# A nanobody against a DUF6922 domain, step by step

The surface this nanobody covers is made mostly of helices, rich in phenylalanine and other nonpolar side chains, with short loops alongside. It belongs to a DUF6922 domain-containing protein from the Microgenomates group, and the sequence here may be just one domain of that protein.

Target: MIKIPSKLQGILWSVPLNKIDLKVHKSYLTHQILMFGSFDDIKWLFNVYPNNDIKSIFIDKPQKIYTPEGFNFVKNFVLNLKDQNIPPKNYVNVIHSKS

Starting nanobody: QVQLVESGGGLVQAGGTLKLSCAASGSLTDFAYMAWYRQAPGKQRELVASIFFTGSTNYADSVKGRFTISKDNAENTLYLRMNSLKPEDTAVYYCKAGELRGGEAYAYWGQGTQVTVSS

The two are predicted to dock like this:
Amino acid sequence: MIKIPSKLQGILWSVPLNKIDLKVHKSYLTHQILMFGSFDDIKWLFNVYPNNDIKSIFIDKPQKIYTPEGFNFVKNFVLNLKDQNIPPKNYVNVIHSKS
Amino acid sequence: QVQLVESGGGLVQAGGTLKLSCAASGSLTDFAYMAWYRQAPGKQRELVASIFFTGSTNYADSVKGRFTISKDNAENTLYLRMNSLKPEDTAVYYCKAGELRGGEAYAYWGQGTQVTVSS
């Protein structure tokens, strides 16, 4: 049984932790933790899901929650996707980056 | 505040083997990735090999099959085992570690160790 750390509620604001299902909320968990999580939170994510599943969700199910810097870091340094042409338009929220 | 110290360089004949070490002042588990770069005289610094916190590795095409990157978390040390060395591998080799803080990557570099491969 995989236990969800209680500290994750601070970055999983759309679903209460007691209502999170690791299968149903896989895409939500992946994107929220990749963008907003600490490195310890990211390590937890990779202990829960296979590396290829996390990559596939990022590539195939983009979410518009990233800063430009967060998108670049996650793509290139967390997921090791530097050699893939992944356009940021489906990930970066331009309105938030303009303050 | 993270210090990286390379060692194990030296002079070796072509076809020889060297093992480089990079000792870190902190825990390797705090880094999202670590890497070896090299710089030959008059050239830009280039990536040689990298290892991610997942265990995934990357190699420059020029070293694939000859070099192996690895790390030992208990000894806080990154390694580069270099086999079948060629004169074109002559360079200063640098250790790099990447740390994630607040959604940004911060890089730390060692001062480098010289590798010279004679023909």

On the target, the helical part includes L34, M35, F39, I42, K43, F46, F73, V74, F77 and V78, while G37, S38 and N80 lie in loops. Numbering is sequential along each chain, without an antibody numbering scheme.

All structures and outcomes here are computed, and none comes from an experiment. Each step mutates the running best and is compared with it. The first running best is the starting nanobody, which the model cannot place confidently on the target.

## Step 1: A32V and G98S

With A32V in the binder's CDR1 loop and G98S in CDR3, the design is more likely to bind, by the model. A confident pose appears, in which binder V32 rests against target F39 and F73, while binder S98 has no lasting contact. Valine offers those rings more nonpolar surface than alanine, and serine may stiffen its loop, but the credit cannot be divided. Both mutations are carried forward.

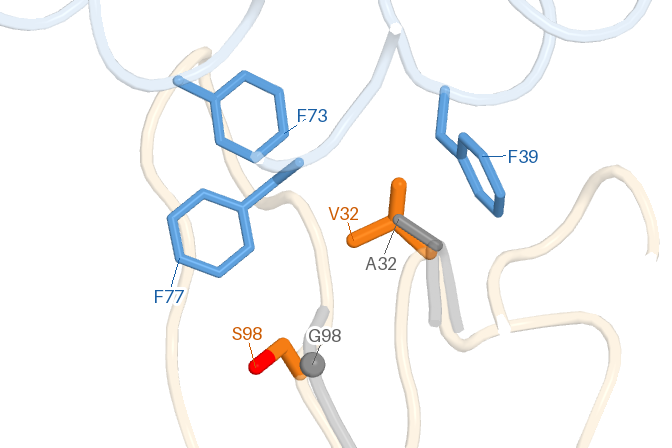
A32V and G98S near target F39, F73 and F77, with old side chains in gray, new ones in orange and target residues in blue. Only one of the repeated predictions is pictured each time, with dashes for its possible hydrogen bonds; the text goes by what most predictions agree on, which may be fewer bonds.

## Step 2: F52W

F52W, in CDR2, makes the nanobody far less likely to bind, by the model. Binder F52 lies against target F77 and N80, whereas the tryptophan variant has no reliable placement. The larger ring system may not fit where the phenyl ring does. F52 stays.

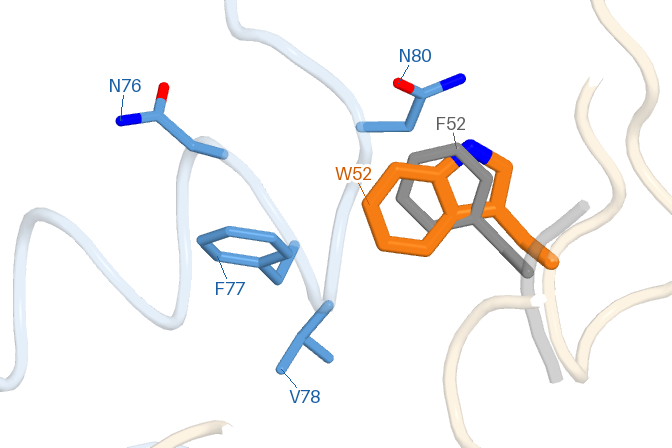
F52W beside target N76, F77, V78 and N80.

## Step 3: F52I and F53M

The model rates the CDR2 pair F52I and F53M far less likely to bind. In the running best, binder F52 meets target F77 and N80, and binder F53 nestles among target F39, I42, K43, F46 and V78. The variant loses its confident pose. Both replacements are hydrophobic, so flat aromatic shape probably matters at one or both positions. Neither is kept.

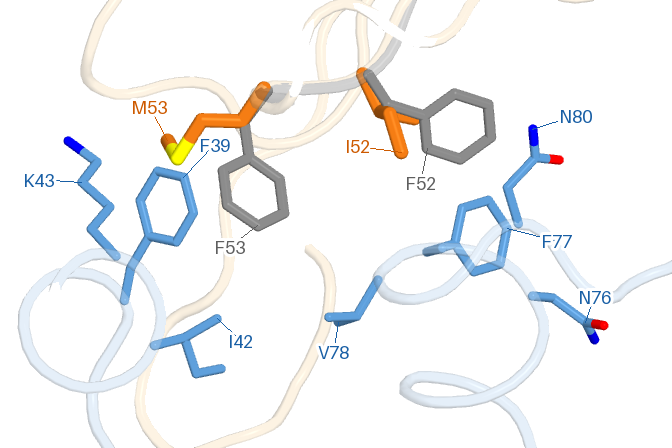
F52I and F53M, laid onto the earlier design's pose, near target F39, I42, K43, F77 and N80.

## Step 4: E104K

Reversing a CDR3 charge with E104K gives a design that is more likely to bind, by the model. Neither the binder's glutamate nor its lysine touches the target consistently, so contacts do not explain the gain. An effect on overall charge or loop conformation is possible. K104 joins the running best.

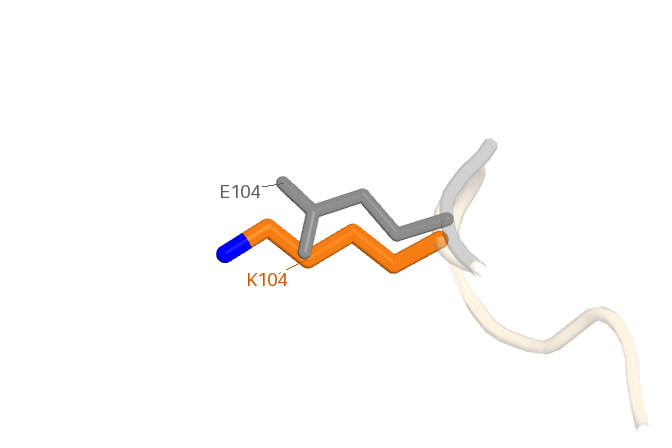
E104K, with no target residue close enough to be drawn.

## Step 5: R101S

After R101S in CDR3, the nanobody is about as likely to bind as before, by the model. Binder residue 101 has no steady partner on the target as arginine or as serine, so the long, charged side chain appears to add little in this design. The running best keeps R101.

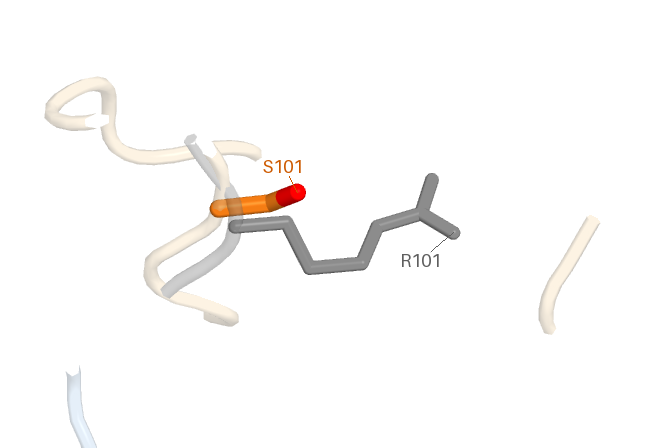
R101S, with no target residue near enough to show.

## Step 6: Y33V and F52Q

Y33V in CDR1 and F52Q in CDR2 leave the design less likely to bind, by the model. Binder Y33 and F52 both lean on target F77, but V33 only grazes it and Q52 leaves it. Q52 still meets target N80 and adds a hydrogen bond to the backbone of target V78, which seemingly cannot make up for uncovering F77. The pair is dropped.

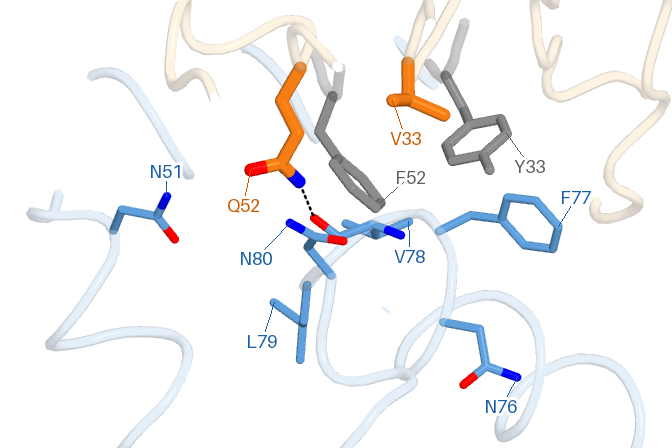
Y33V and F52Q near target N76, F77, V78 and N80.

## Step 7: L100Y

With L100Y in CDR3, the nanobody is far more likely to bind, by the model. Binder L100 sits against target F39 and F73. Y100 instead contacts target I42, F73 and V74 and forms a hydrogen bond to the backbone of target L34. Tyrosine suits such a site because its ring can fill nonpolar space while its hydroxyl can satisfy a backbone group.

The surrounding loop engages too. Binder S98 now meets target F73, and binder G102 and G103 make backbone-to-backbone hydrogen bonds with target G37 and M35, respectively. Binder F53 gives up target V78. The tyrosine appears to seat CDR3 as a whole, and this design becomes the running best.

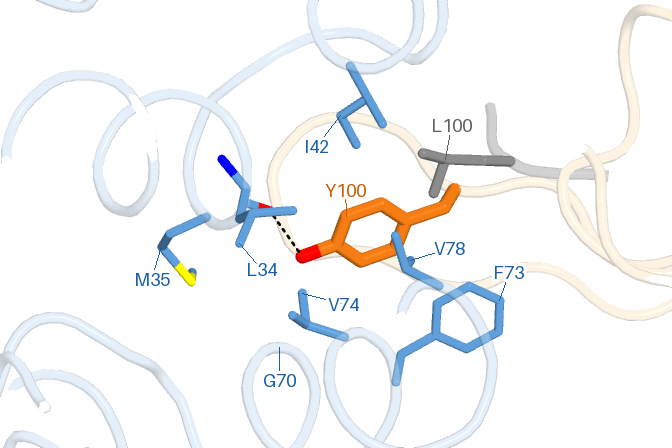
L100Y among target L34, M35, I42, F73, V74 and V78.

## Step 8: F53W

By the model, F53W in CDR2 makes the design far less likely to bind. Binder W53 keeps the phenylalanine's contacts with target F39, I42, K43 and F46 and adds a hydrogen bond to the backbone of target V78. Binder V32 also reaches target F77. However, binder T54 leaves target F46, and binder N58 loses its hydrogen bond to target N80. The bulkier ring may push the rest of CDR2 out of place. F53 is retained.

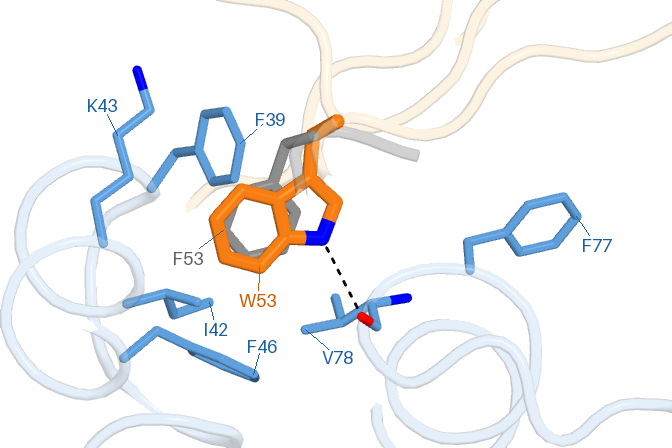
F53W among target F39, I42, K43, F46, F77 and V78.

## Step 9: Y33I and G103Q

Combining Y33I in CDR1 with G103Q in CDR3 yields a nanobody less likely to bind, by the model. Binder I33 still touches target F77, and Q103 bonds to the backbone of target M35, as the glycine did, while also meeting target F73.

Elsewhere, binder F53 gains target V78, Y100 gains target F39, and S56 forms a hydrogen bond to target N80. But binder V32 leaves target V78, S98 leaves target F73, and Y100 loses its bond to target L34. Disturbing CDR3 may be the cost, though either mutation could be responsible. Both are set aside.

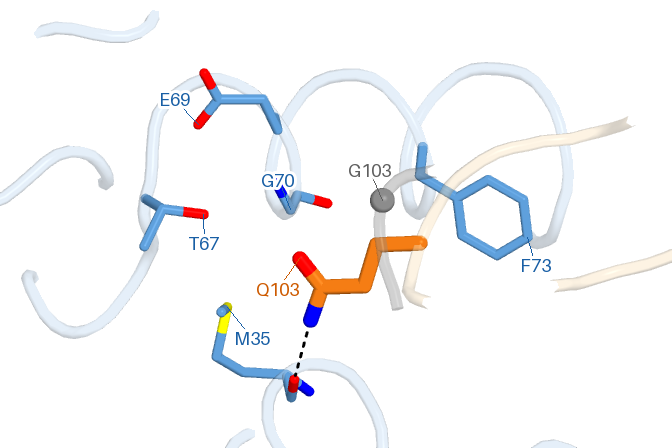
G103Q near target M35, T67, E69, G70 and F73, with the old binder laid onto the new pose.

## Step 10: Y33K and S56M

Y33K in CDR1 together with S56M in CDR2 is far less likely to bind, by the model. Binder K33 remains against target F77, and M56 contacts target K55 and N80, where serine only brushed N80.

The pose shifts. Binder V32 trades target V78 for F77, F53 picks up target V78, S98 comes off target F73, and Y100 moves its hydrogen bond from the backbone of target L34 to that of G37. These local gains may come at the expense of the overall fit. The running best is unchanged.

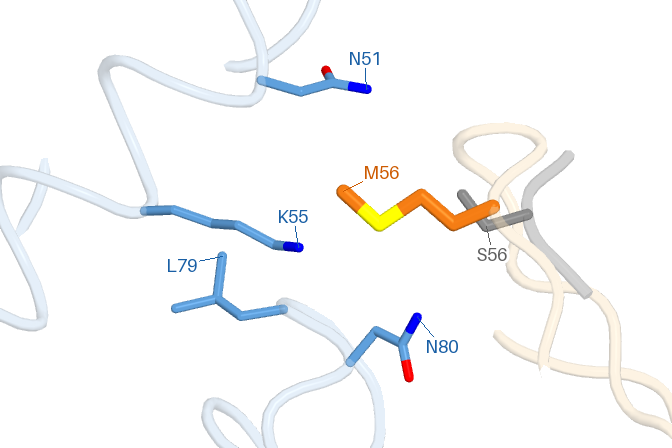
S56M near target N51, K55, L79 and N80.

## Step 11: F52W and S56G

The model finds the nanobody far less likely to bind with F52W and S56G in CDR2. Binder F52 rests on target F77 and N80, and S56 lightly touches N80, but the variant cannot be placed with confidence. F52W alone did the same in step 2, so the tryptophan is the likelier cause, and a nearby glycine does not rescue it. Neither mutation is kept.

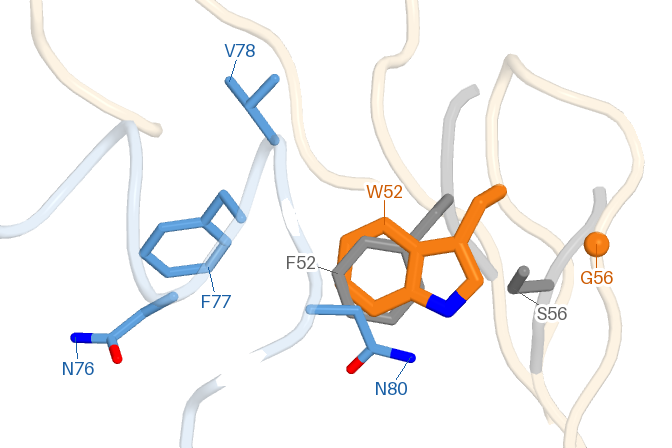
F52W and S56G near target N76, F77, V78 and N80.

## Step 12: Y33W and A105I

A design carrying Y33W in CDR1 and A105I in CDR3 is less likely to bind, by the model. Binder W33 and I105 preserve the contacts with target F77 and F73, respectively, but the hydrogen bond from the backbone of binder A105 to target E69 disappears. Isoleucine's branching may hold the loop away, although the tryptophan could also contribute. Y33 and A105 stay.

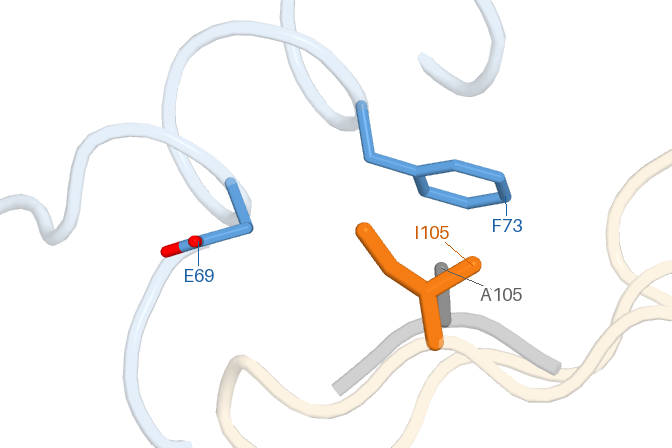
A105I beside target E69 and F73.

## Step 13: F53Y

Adding a hydroxyl in CDR2 through F53Y makes the design far less likely to bind, by the model. Binder F53 is surrounded by target F39, I42, K43 and F46, and with tyrosine no confident pose remains. Together with step 8, this suggests a snug pocket that tolerates little extra bulk or polarity. The mutation is discarded.

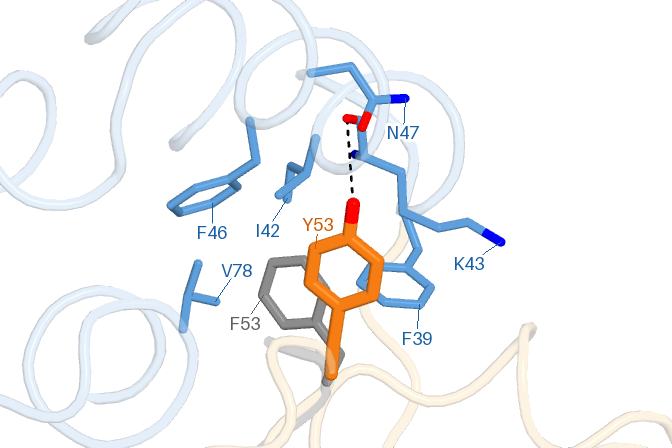
F53Y among target F39, I42, K43, F46, N47 and V78.

## Step 14: S98A

S98A, at the base of CDR3, is less likely to bind, by the model. Binder residue 98 touches target F73 either way, so the contacts leave the loss unexplained. The serine hydroxyl might help shape the binder's own loop. S98 remains in the running best.

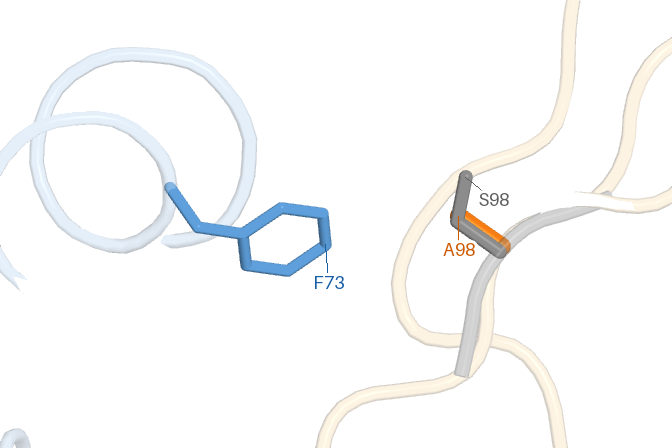
S98A beside target F73.

## Step 15: N58D

N58D, at the edge of CDR2, leaves the nanobody about equally likely to bind, by the model. Binder N58 makes a hydrogen bond to target N80, while D58 lacks that bond and sits near the like charge of target D83. Both changes look unfavorable, so the level outcome suggests that this peripheral position carries little weight. N58 is kept.

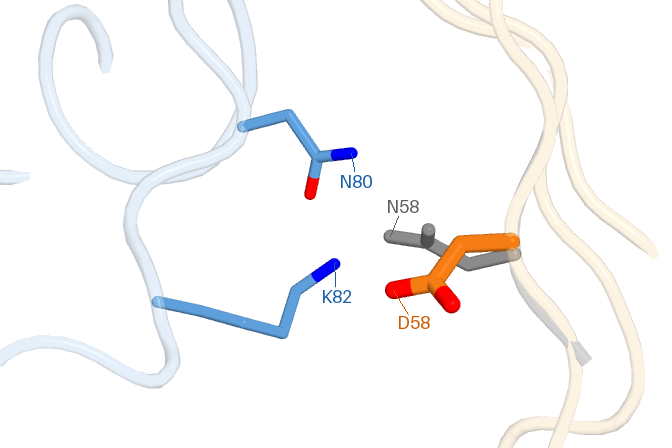
N58D near target N80 and K82.

## Step 16: G103P

With G103P in CDR3, the design is less likely to bind, by the model. Binder G103 makes a backbone-to-backbone hydrogen bond with target M35, whereas proline, which has no backbone NH, merely rests against M35.

Binder V32 swaps target V78 for F77, F53 gains target V78, and S56 bonds to target N80. As in step 9, binder S98 leaves target F73 and Y100 loses its bond to target L34. That repeated pattern suggests the loop sits best with a small, flexible glycine, and G103 stays.

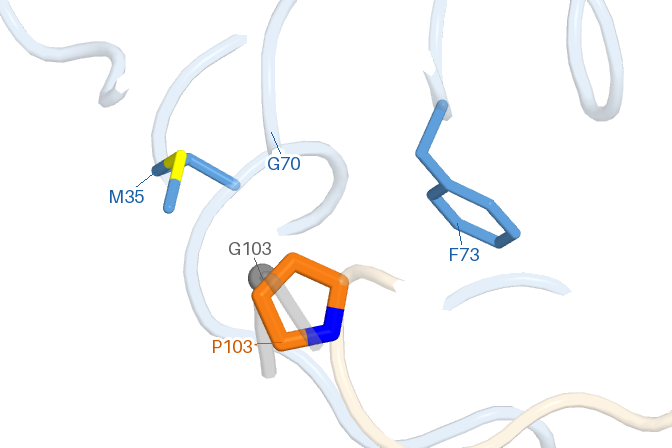
G103P near target M35, G70 and F73.

## Step 17: V32P and F53Y

V32P in CDR1 plus F53Y in CDR2 gives a nanobody far less likely to bind, by the model. In the running best, binder V32 contacts target F39, F73 and V78, with F53 in the neighboring pocket. The variant has no dependable pose. Because F53Y alone had that effect in step 13, little can be learned about the proline. Both are dropped.

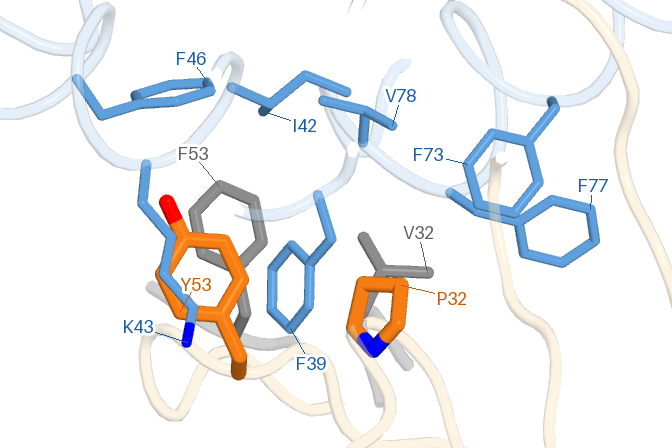
V32P and F53Y near target F39, I42, K43, F46, F73 and V78.

## Step 18: R101S

R101S, tried on the current CDR3, makes the design more likely to bind, by the model. Binder R101 skims target G37, while S101 lightly touches target G37, S38 and F39, and binder Y100 now also reaches target V78.

The same mutation made little difference in step 5, before L100Y. With the tyrosine drawing this loop against the target, a smaller neighbor may now let it settle further. S101 enters the running best.

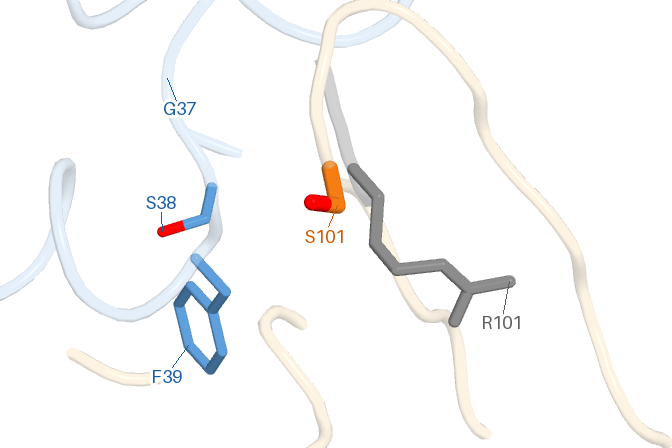
R101S beside target G37, S38 and F39.

## Step 19: V32I

With V32I in CDR1, the nanobody is about as likely to bind as the running best, by the model. Binder I32 keeps the valine's contacts with target F39, F73 and V78 and adds I42, but binder Y100 loses target V78. The two side chains seem to share limited space, so one gains as the other yields. V32 is retained.

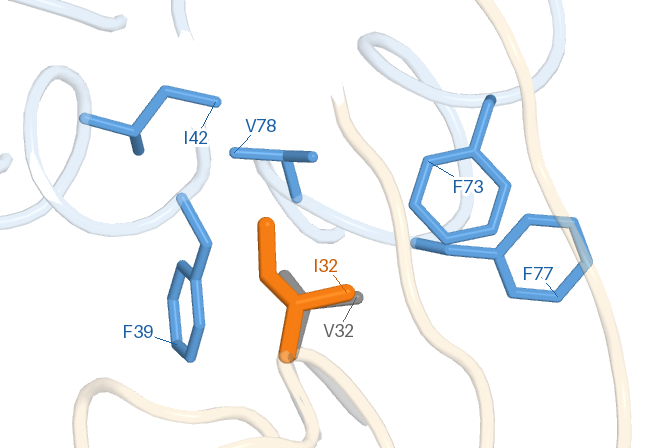
V32I among target F39, I42, F73, F77 and V78.

## The final design

The best design overall comes from step 18 and carries A32V, G98S, L100Y, R101S and E104K. By the model, it is far more likely to bind than the starting nanobody, and its predicted interface is confident.

Final nanobody: QVQLVESGGGLVQAGGTLKLSCAASGSLTDFVYMAWYRQAPGKQRELVASIFFTGSTNYADSVKGRFTISKDNAENTLYLRMNSLKPEDTAVYYCKASEYSGGKAYAYWGQGTQVTVSS

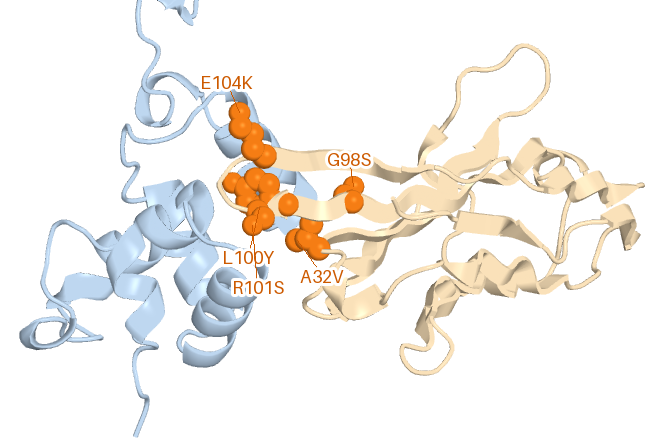
The whole final complex, with the target in pale blue, the binder in pale orange and side chains that differ from the start as orange spheres.

## What this target wants from a binder

The predictions favor closely fitted nonpolar side chains across the target's helices. Binder F53 fills the pocket of target F39, I42, K43 and F46, while binder F52 and Y33 cover target F77. Valine or isoleucine at binder position 32 suits target F39, F73 and V78. Binder Y100 combines packing against target I42, F73, V74 and V78 with a hydrogen bond to the L34 backbone.

Around that tyrosine, the model prefers small binder residues: serines at 98 and 101, G102 and G103 pairing with the backbone of target G37 and M35, and A105 bonding through its backbone to target E69. Lysine is favored over glutamate at binder position 104, for no visible reason. At the rim, binder T29 bonds through its backbone to target K43, T54 meets target F46 and N51, and N58 makes an apparently dispensable bond to target N80.

The predictions argue against tryptophan at binder position 52 or 53, tyrosine at 53 and proline at 103. Every variant replacing binder Y33 also fares worse, though each carries a second mutation. Above all, they disfavor gaining a local contact at the cost of unseating the CDR2 or CDR3 loop around it.